Comparing antibody designs against a DUF302 domain-containing protein

The target is a DUF302 domain-containing protein from Actinomycetota: MDIALVATTRGPFDEAVARTRKALGDQGFGVLTEIDIKTTLNAKLGGGAGDELGDYLILGACNPQFAQRALKALPQIGVLLPCNVVLRTGADEDGVVVVEAMNPKLMAEVTDEPALVDIAAEVGRRLQAALDSL

The starting antibody Fv, our first template, is numbered sequentially along each chain: VH: EVQLVQSGAEVKKPGASVKVSCKASGYNLNDQVMHWVRQAPGQGLEWIGYIVPVFGSTTYARKFQGRVTMTADTSTSTVYMELSSLRSEDTAVYYCARLTVENPYGFVYWGQGTLVTVSS VL: DVQVTQSPSSLSASVGDRVTITCRSSQSLNEEKKKVSLSWYLHKPGKAPQLLIYEASNLASGVPDRFSGSGSGTDFTLTISSLQPEDFATYYCQQVVSKTRTFGQGTKVEIK

The two are predicted to dock like this:
């Protein structure tokens, strides 16, 4: 099972994040949450714990209309929302940022709700379009 | 307007395969799931399965698993259903069908149907 | 697997008659309870099926209001309040459970 839609883009990391936010917005996704894993691990564990991981940022992307439809069809689906988009530095190449969006097919494959199959397709096309624009 | 246009009628011998196409227009193929349904002469409607073109993922009715393969070509906005190891009871009209956003449980858009005849 | 049975298999009626078709779904009792979504279709030879009713009781767009659907649980009904000449056709119910769909065997409505 492919858990992510994947793209790469060029750094610097902060500029890649800005481009990704814009790309998601152009496809109708707002960013509701943001988790800086590197900073969080350094603060919580000390000893440079986050530095070993490198840059690792999680954006929670949400399209309100798709979220409303998904939650109406299956209230439990909120455990898989919002759609997380990860930005991280690539292990093998300097100046490369890896961008990984949660693959919406997971919503359809791990649930028994048929309406989520169609919602996942709509979200998937738009997340892919955002990644393709990077 | 949404349109689903299928390939023409086919005549096949038992043991062969058939590949039916469904060309979609009026929407982006990757936005929607495509289902296939058939009707044998004198019989009722029978659901075969669906494909999710954006992911390439499929779900087939148990009766057809192992014999059916669905594929999508987004560059031509076309979905295909291939049925192998044909038998005379596979003689039927095959339809592609699609839901709407407003109605995720009932097929609103249908192709015109493709008659597949399996005879020796 | 879910079985869907329509009743009657066929009927003869005249224009203006009230027609009632029933659809009963079998449900395997287990630890999971699923909402059963049921649709009704009209099908004439040589034409694609036409959606009439979705989610048991919602009239599809463009469908005349002489058609209505009702029911819940395992028992569902399609009603045609006053049969018209264009309504002579075969009617199918369709149940959706999880990601699979099952049609009933059909009910042929013939002119008397």
């Amino acid at each position: 099972m492919d858990i992510a839609l994947v793209a790469t883009t060029r750094g610097p990391f902060d500029e890649a994040v800005a481009r990704t936010r814009k790309a998601l917005g152009d496809q109708g996704f707002g960013v509701l949450t943001e988790i800086d894993i590197k900073t969080t691990l350094n603060a919580k564990l000390g000893g440079g714990a986050g530095d070993e991981l490198g840059d690792y940022l999680i954006l929670g992307a949400c399209n309100p209309q798709f979220a409303q439809r998904a939650l109406k069809a299956l209230p439990q689906i909120g455990v898989l929302l919002p759609c997380n988009v990860v930005l991280r530095t690539g292990a093998d190449e300097d100046g490369v940022v890896v961008v990984e969006a949660m693959n919406p097919k997971l919503m359809a494959e791990v649930t028994d709700e048929p309406a989520l199959v169609d919602i996942a397709a709509e979200v998937g096309r738009r997340l892919q379009a955002a990644l393709d624009s990077l | 307007e949404v349109q689903l246009v299928q390939s023409g009628a086919e005549v096949k011998k038992p043991g062969a395969s058939v590949k039916v196409s469904c060309k979609a227009s009026g929407y982006n193929l990757n936005d929607q799931v495509m289902h296939w349904v058939r009707q044998a002469p004198g019989q009722g409607l029978e659901w075969i399965g669906y494909i999710v073109p954006v992911f390439g993922s499929t779900t087939y009715a148990r009766k057809f698993q192992g014999r059916v393969t669905m594929t999508a070509d987004t560059s031509t906005s076309t979905v295909y259903m291939e049925l192998s190891s044909l038998r005379s009871e596979d003689t039927a009209v095959y339809y592609c069908a699609r839901l709407t956003v407003e109605n995720p449980y009932g097929f609103v858009y249908w192709g015109q149907g493709t008659l597949v005849t399996v005879s020796s | 697997d879910v079985q869907v049975t329509q009743s009657p298999s066929s009927l003869s009626a005249s224009v203006g008659d009230r027609v009632t078709i029933t659809c009963r779904s079998s449900q395997s009792l287990n630890e999971e309870k699923k909402k059963v979504s049921l649709s009704w279709y009209l099908h004439k030879p040589g034409k694609a099926p036409q959606l009439l009713i979705y989610e048991a009781s919602n009239l599809a767009s463009g469908v005349p209001d002489r058609f209505s659907g009702s029911g819940s649980g395992t028992d569902f009904t399609l009603t045609i309040s006053s049969l018209q000449p264009e309504d002579f056709a075969t009617y199918y119910c369709q149940q959706v459970v999880s990601k699979t769909r099952t049609f009933g065997q059909g009910t042929k409505v013939e002119i008397k």

Nothing here is measured, as all structures and binding effects are computed predictions.

Q: Heavy Phe55, in CDR-H2, rests against target Pro104, Lys105, Ala120, Ala121 and Gly124. Would you estimate that isoleucine in place of Phe55 improves, impairs or maintains binding?

A: It likely impairs binding severely. No reliable complex emerges, perhaps because a short, branched side chain cannot span this patch as the ring does.

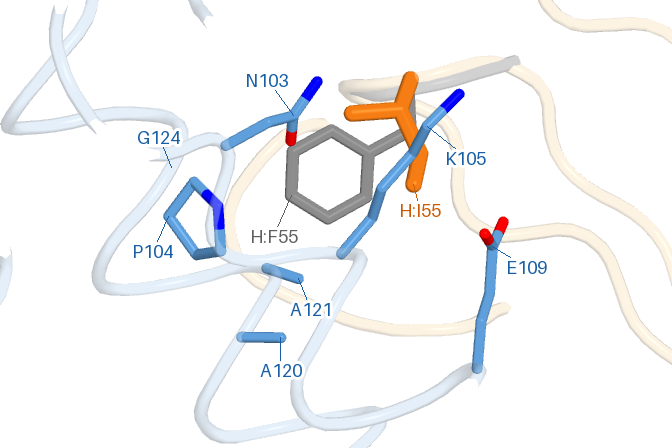
Isoleucine (orange) in place of heavy Phe55 (gray), overlaid on the template's pose near target Pro104, Lys105 and Ala121 (blue). Throughout, dashed lines are the polar contacts of just the one model drawn; the description keeps to bonds found in a majority of the models.

Q: Heavy Val54 touches target Ala121 and Arg125. Is binding up, down or flat with tryptophan in place of Val54?

A: Far down, by prediction. The antibody cannot be placed with confidence, and the large indole may simply lack room beside the target helix.

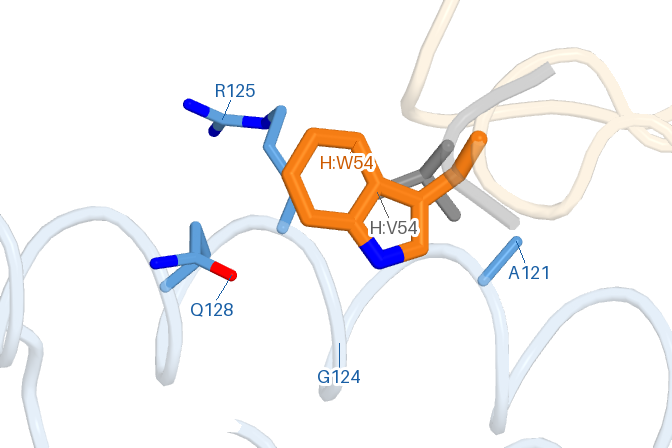
Tryptophan in place of heavy Val54, with target Ala121, Gly124 and Arg125.

Q: Return to the ring lying between target Pro104 and Ala121. Does serine in place of heavy Phe55 disrupt association?

A: Yes, severe disruption is predicted. The binding arrangement is uncertain, but a small polar residue would presumably leave this largely nonpolar patch uncovered.

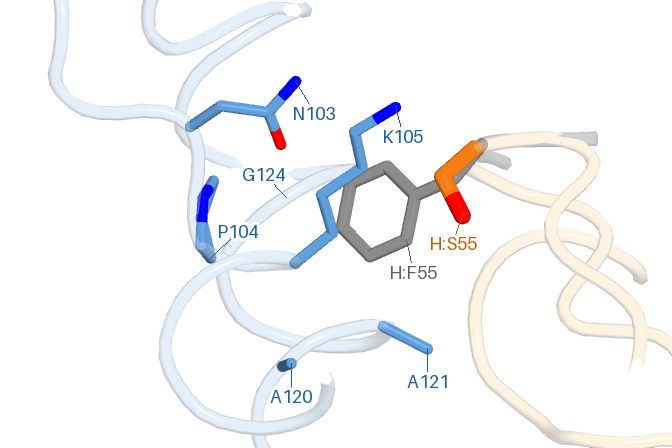
Serine in place of heavy Phe55, overlaid on the template's pose near target Pro104, Ala120 and Gly124.

Q: Light Lys99, in CDR-L3, hydrogen-bonds to the backbone of target Ala108 and Thr111 and touches Val117. With tyrosine in place of Lys99, is the design a poorer binder than the template?

A: Yes, it is predicted to be much poorer. There is no dependable structure to inspect, though this particular template may rely on the lysine's backbone bonds.

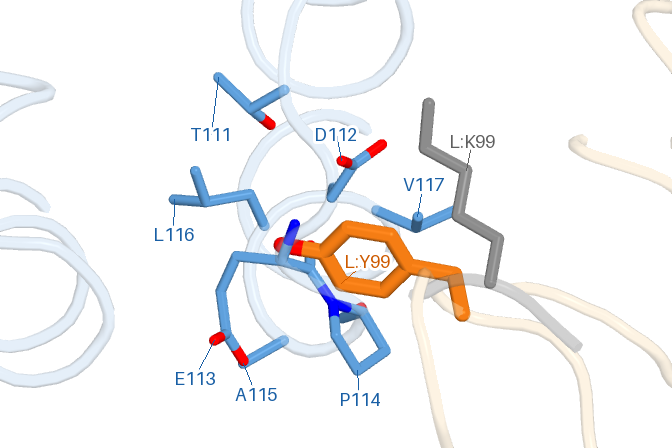
Tyrosine in place of light Lys99, overlaid on the template's pose near target Thr111, Asp112 and Val117.

Q: Heavy Leu99 only grazes target Asp118, and light Val36 makes no consistent contact. Would serine in place of Leu99, with arginine in place of Val36, make binding weaker or stronger?

A: Much stronger, most likely, and this design becomes the template. Heavy Ser99 hydrogen-bonds to target Asp118, as does the backbone of heavy Thr100. Light Arg36 forms a salt bridge with target Glu113 and bonds to the backbone of Ala73, while heavy Asn28 and Asp31 let go of target Arg125. Giving the acidic residues polar partners plausibly helps, but neither replacement can be credited alone.

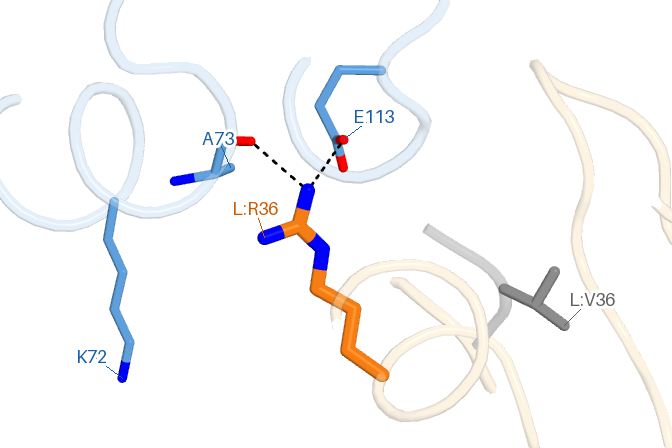
Arginine in place of light Val36, with the previous binder overlaid on the new pose near target Lys72, Ala73 and Glu113.

Q: Heavy Gln32, in CDR-H1, just brushes target Glu122. Does tyrosine in place of Gln32 sacrifice binding strength?

A: Yes, predicted strength falls. The tyrosine scarcely reaches target Ala121. Contacts with target Arg125 return, but heavy Thr100 and Val101 lose their hold on target Asp118, suggesting that the ring unsettles CDR-H3 while adding little itself.

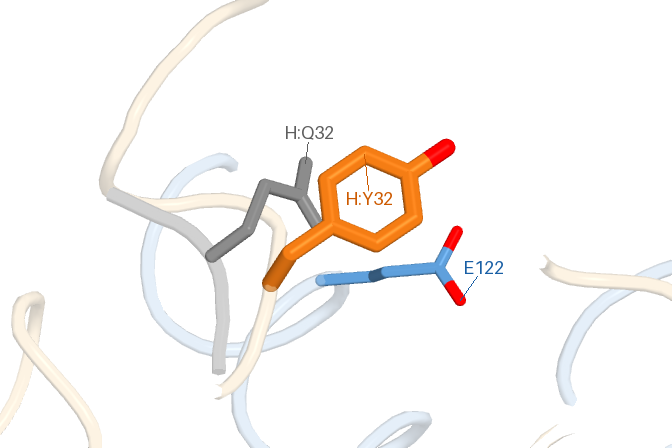
Tyrosine in place of heavy Gln32, with target Glu122.

Q: Heavy Tyr105 hydrogen-bonds to target Glu113 and lies against it, Pro114 and Ala115. Do you expect tryptophan in place of Tyr105 to improve, impair or maintain binding?

A: It likely impairs binding. Tryptophan keeps only the contact with target Pro114, and light Arg36 loses its bond to target Ala73. Tyrosine's hydroxyl and smaller ring probably suit this acidic edge better.

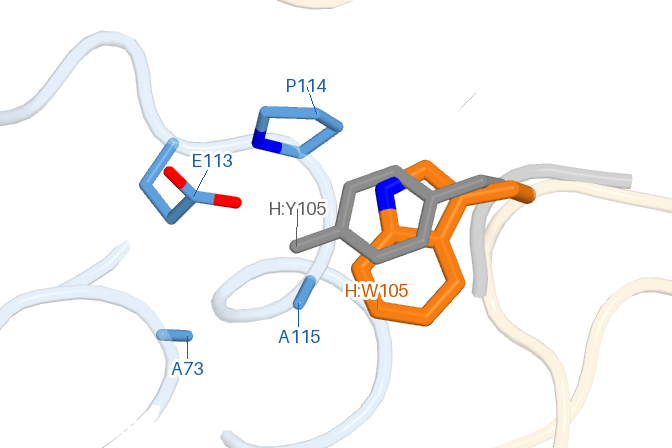
Tryptophan in place of heavy Tyr105, with target Glu113, Pro114 and Ala115.

Q: Light Arg36 pairs with target Glu113 and bonds to the backbone of Ala73. Up, down or flat: where does binding go with methionine in place of Arg36?

A: About flat in the prediction, and the template keeps arginine. Methionine hardly meets target Ala73, but light Lys33 takes over both polar interactions, which may explain the tolerance.

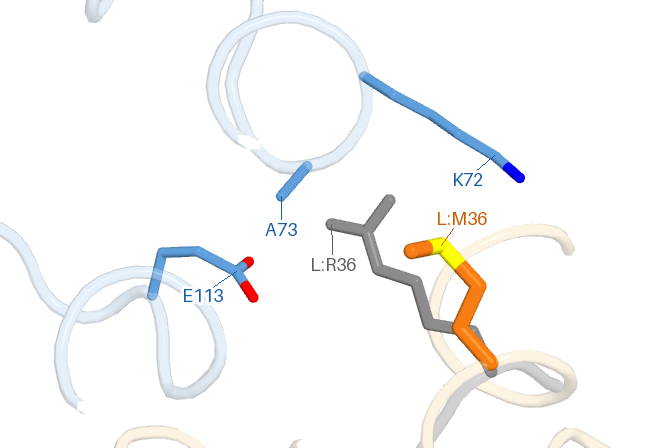
Methionine in place of light Arg36, with target Lys72, Ala73 and Glu113.

Q: Heavy Val33 sits against target Val117 and Asp118. Does alanine in place of Val33 disrupt association?

A: No, association is predicted to improve, and alanine joins the template. Its backbone hydrogen-bonds to target Asp118, and heavy Asn28 and Asp31 regain target Arg125, although some contacts disappear, including the heavy Thr100 bond. The smaller side chain may let CDR-H1 settle closer to the helix.

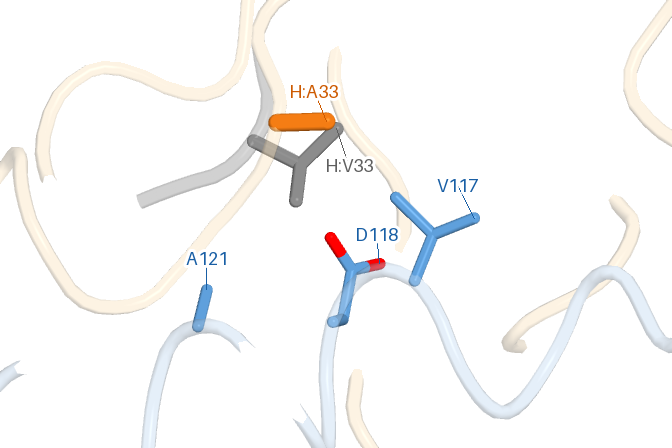
Alanine in place of heavy Val33, with target Val117, Asp118 and Ala121.

Q: Heavy Pro104, in CDR-H3, touches target Ala115. Does leucine in place of this proline make a poorer binder than the template?

A: Yes, a poorer one is predicted. Leucine reaches target Ile119 as well as Ala115, but heavy Tyr105 and light Lys99 lose some packing, and heavy Asp31 approaches the like-charged target Glu122. Proline's rigidity may matter more than the extra reach.

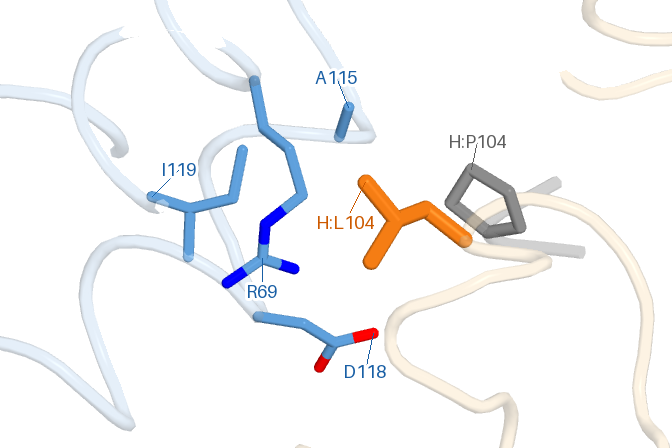
Leucine in place of heavy Pro104, with target Ala115 and Ile119.

Q: Light Arg36 engages target Ala73 and Glu113, while light Lys99 engages target Ala108, Thr111 and Val117. Would lysine in place of Arg36, with tyrosine in place of Lys99, make binding weaker or stronger?

A: Probably neither, as the predictions are roughly equal, and the template stands. Light Lys36 preserves the salt bridge. The tyrosine bonds to the backbone of target Ala108 and Asp112 and lies along Pro114 and Val117. The same tyrosine is very costly in the starting design, so its effect seems to depend on the surrounding interface.

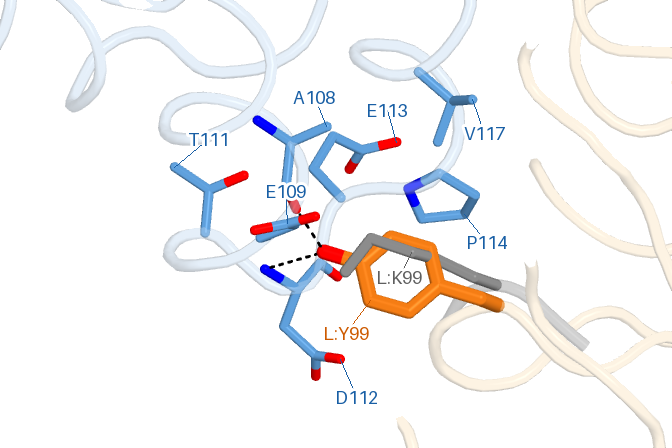
Tyrosine in place of light Lys99, with target Ala108, Asp112, Pro114 and Val117.

Q: Heavy Gln32 now touches target Asp118, and heavy Phe55 still covers the patch around target Pro104 and Ala121. Does arginine in place of Gln32, with leucine in place of Phe55, sacrifice binding strength?

A: Yes, a large loss is predicted. Arginine forms salt bridges with target Asp118 and Glu122 but sits near the positive Arg69. Leucine misses target Pro104 and Gly124. Earlier designs cast suspicion on losing the ring, though this pair alone cannot assign the blame.

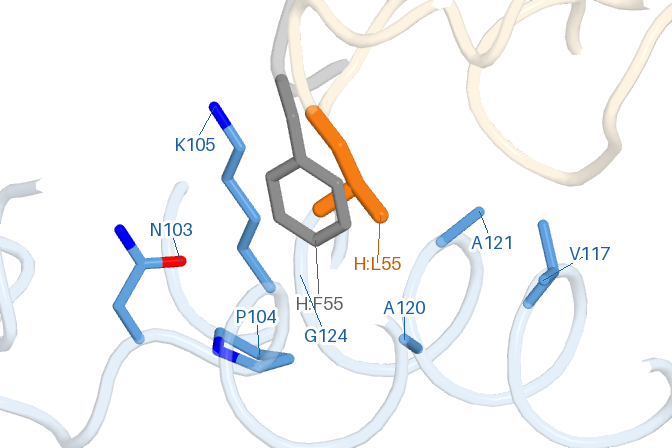
Leucine in place of heavy Phe55, with target Pro104, Lys105, Ala121 and Gly124.

Q: Heavy Asn28 leans on target Arg125, near the patch under heavy Phe55. What is your estimate for alanine in place of Asn28 with methionine in place of Phe55: is binding improved, impaired or maintained?

A: Likely impaired, and badly. No trustworthy complex is obtained. Flexible methionine may be a poor substitute for a flat ring, but the two effects cannot be separated.

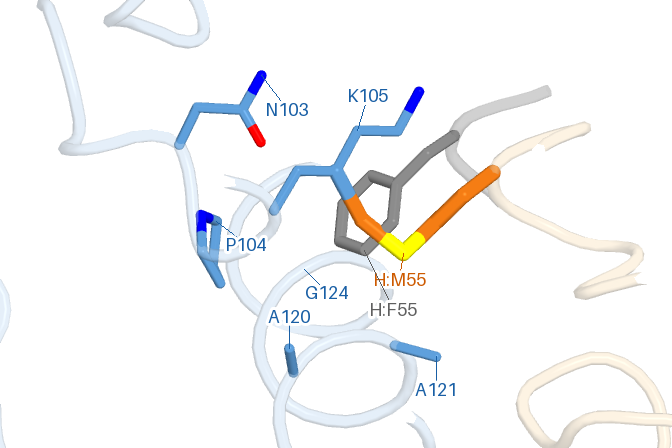
Methionine in place of heavy Phe55, with target Pro104, Lys105 and Ala121.

Q: Heavy Gln32 rests on target Asp118. Is binding up, down or flat with only arginine in place of Gln32?

A: Up, by prediction, and arginine enters the template. It keeps that contact and adds salt bridges to target Asp118 and Glu122, which apparently outweigh repulsion from Arg69. This also points to leucine at heavy position 55 as the liability in the earlier pairing.

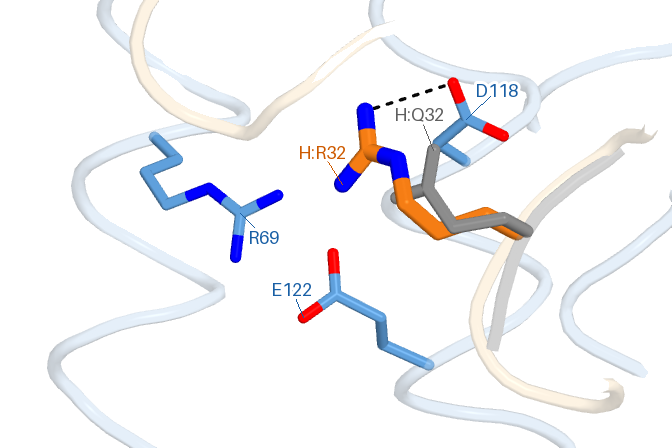
Arginine in place of heavy Gln32, with target Arg69, Asp118 and Glu122.

Q: Heavy Arg32 bridges target Asp118 and Glu122, and heavy Ser99 hydrogen-bonds to the same aspartate. Does tyrosine in place of Arg32, with arginine in place of Ser99, disrupt association?

A: Yes, computed association suffers greatly. Heavy Arg99 forms a salt bridge with target Asp118, but the tyrosine merely touches that residue, and the bridge to Glu122 is gone. Lost charge pairing, crowding where serine was, or both could be responsible.

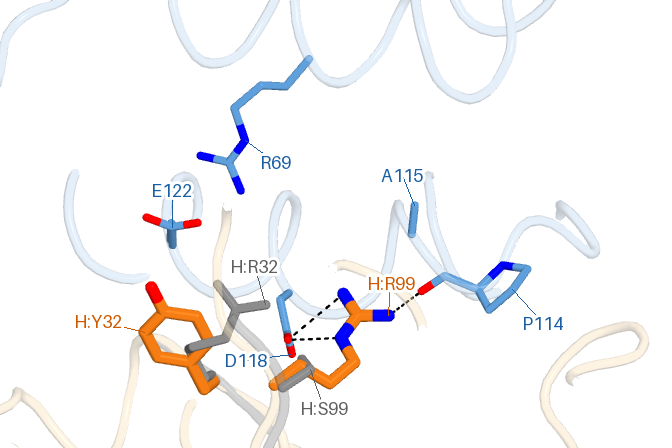
Tyrosine in place of heavy Arg32 and arginine in place of heavy Ser99, with target Asp118 and Glu122.

Q: Heavy Phe55 spans target Pro104, Lys105, Ala120, Ala121 and Gly124. With glutamine in place of Phe55, is the design a poorer binder than the template?

A: Yes, it is expected to be poorer. Glutamine retains only target Lys105, and heavy Pro104 slips off target Ala115. A polar amide probably offers little to this nonpolar surface.

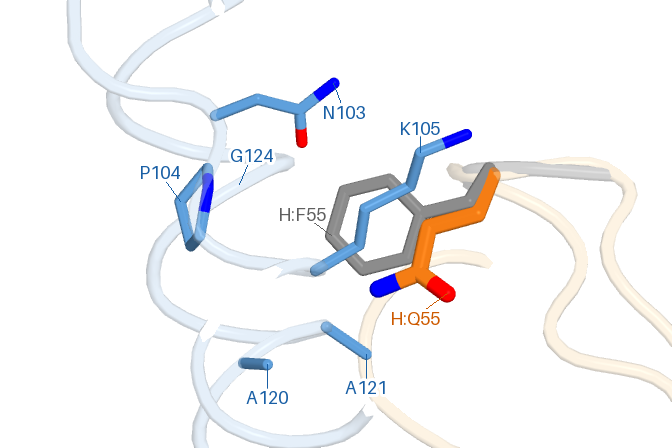
Glutamine in place of heavy Phe55, with target Pro104, Lys105 and Ala120.

Q: Heavy Val54 meets target Ala121 and Arg125, and light Lys99 holds target Ala108, Thr111 and Val117. Would glutamate in place of Val54, with tyrosine in place of Lys99, make binding weaker or stronger?

A: Much weaker, most likely, with no convincing structure to explain why. Burying a charge against target Ala121 may be costly despite the nearby Arg125, but the tyrosine could also contribute.

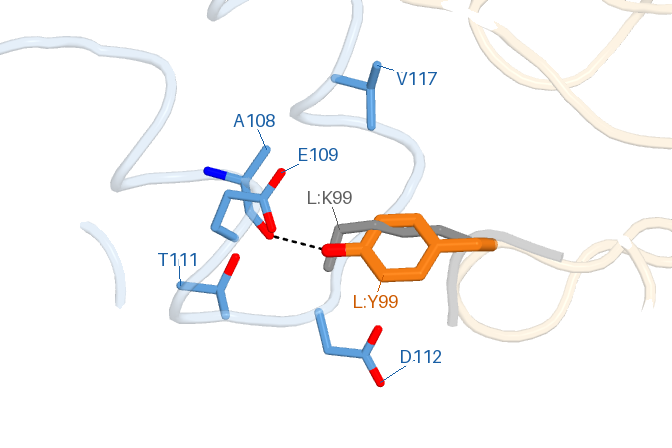
Tyrosine in place of light Lys99, with target Ala108, Thr111 and Val117.

The best design overall carries heavy Arg32, Ala33 and Ser99 together with light Arg36. Its interface is modelled with confidence, and it is predicted to bind far better than the start.

Its sequence is: VH: EVQLVQSGAEVKKPGASVKVSCKASGYNLNDRAMHWVRQAPGQGLEWIGYIVPVFGSTTYARKFQGRVTMTADTSTSTVYMELSSLRSEDTAVYYCARSTVENPYGFVYWGQGTLVTVSS VL: DVQVTQSPSSLSASVGDRVTITCRSSQSLNEEKKKRSLSWYLHKPGKAPQLLIYEASNLASGVPDRFSGSGSGTDFTLTISSLQPEDFATYYCQQVVSKTRTFGQGTKVEIK

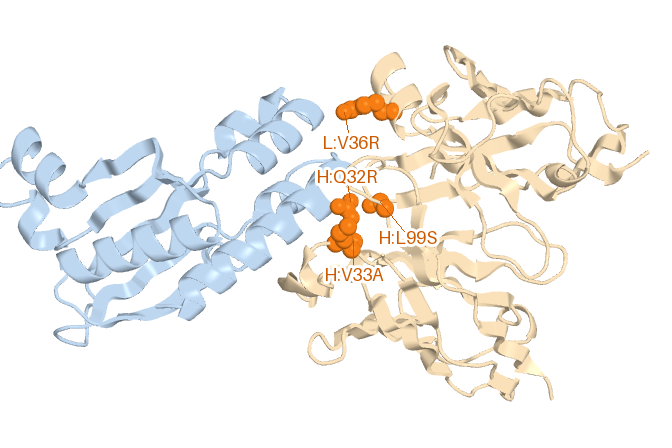
The final complex, with the target pale blue, the binder pale orange and side chains differing from the start as orange spheres.

So what does this target want from a binder? The predictions favor phenylalanine at heavy position 55, covering the helical patch of target Pro104, Lys105, Ala120, Ala121 and Gly124, with a compact valine beside it at heavy 54. Around target Asp118 and Glu122, they favor arginine at heavy 32 for salt bridges and a small alanine at heavy 33 for a backbone bond. Serine at heavy 99 adds a hydrogen bond there, though it is never tested alone.

Along target residues 108 to 115, the favored design keeps tyrosine at heavy 105, proline at heavy 104 and lysine at light 99. Target Glu113 finds a positive partner in CDR-L1, though light 36 accepts methionine when a neighboring lysine steps in. The predictions argue against giving up the heavy Phe55 ring or introducing bulky aromatics at heavy 32 or 54, and they tolerate tyrosine at light 99 in only one of the settings tried.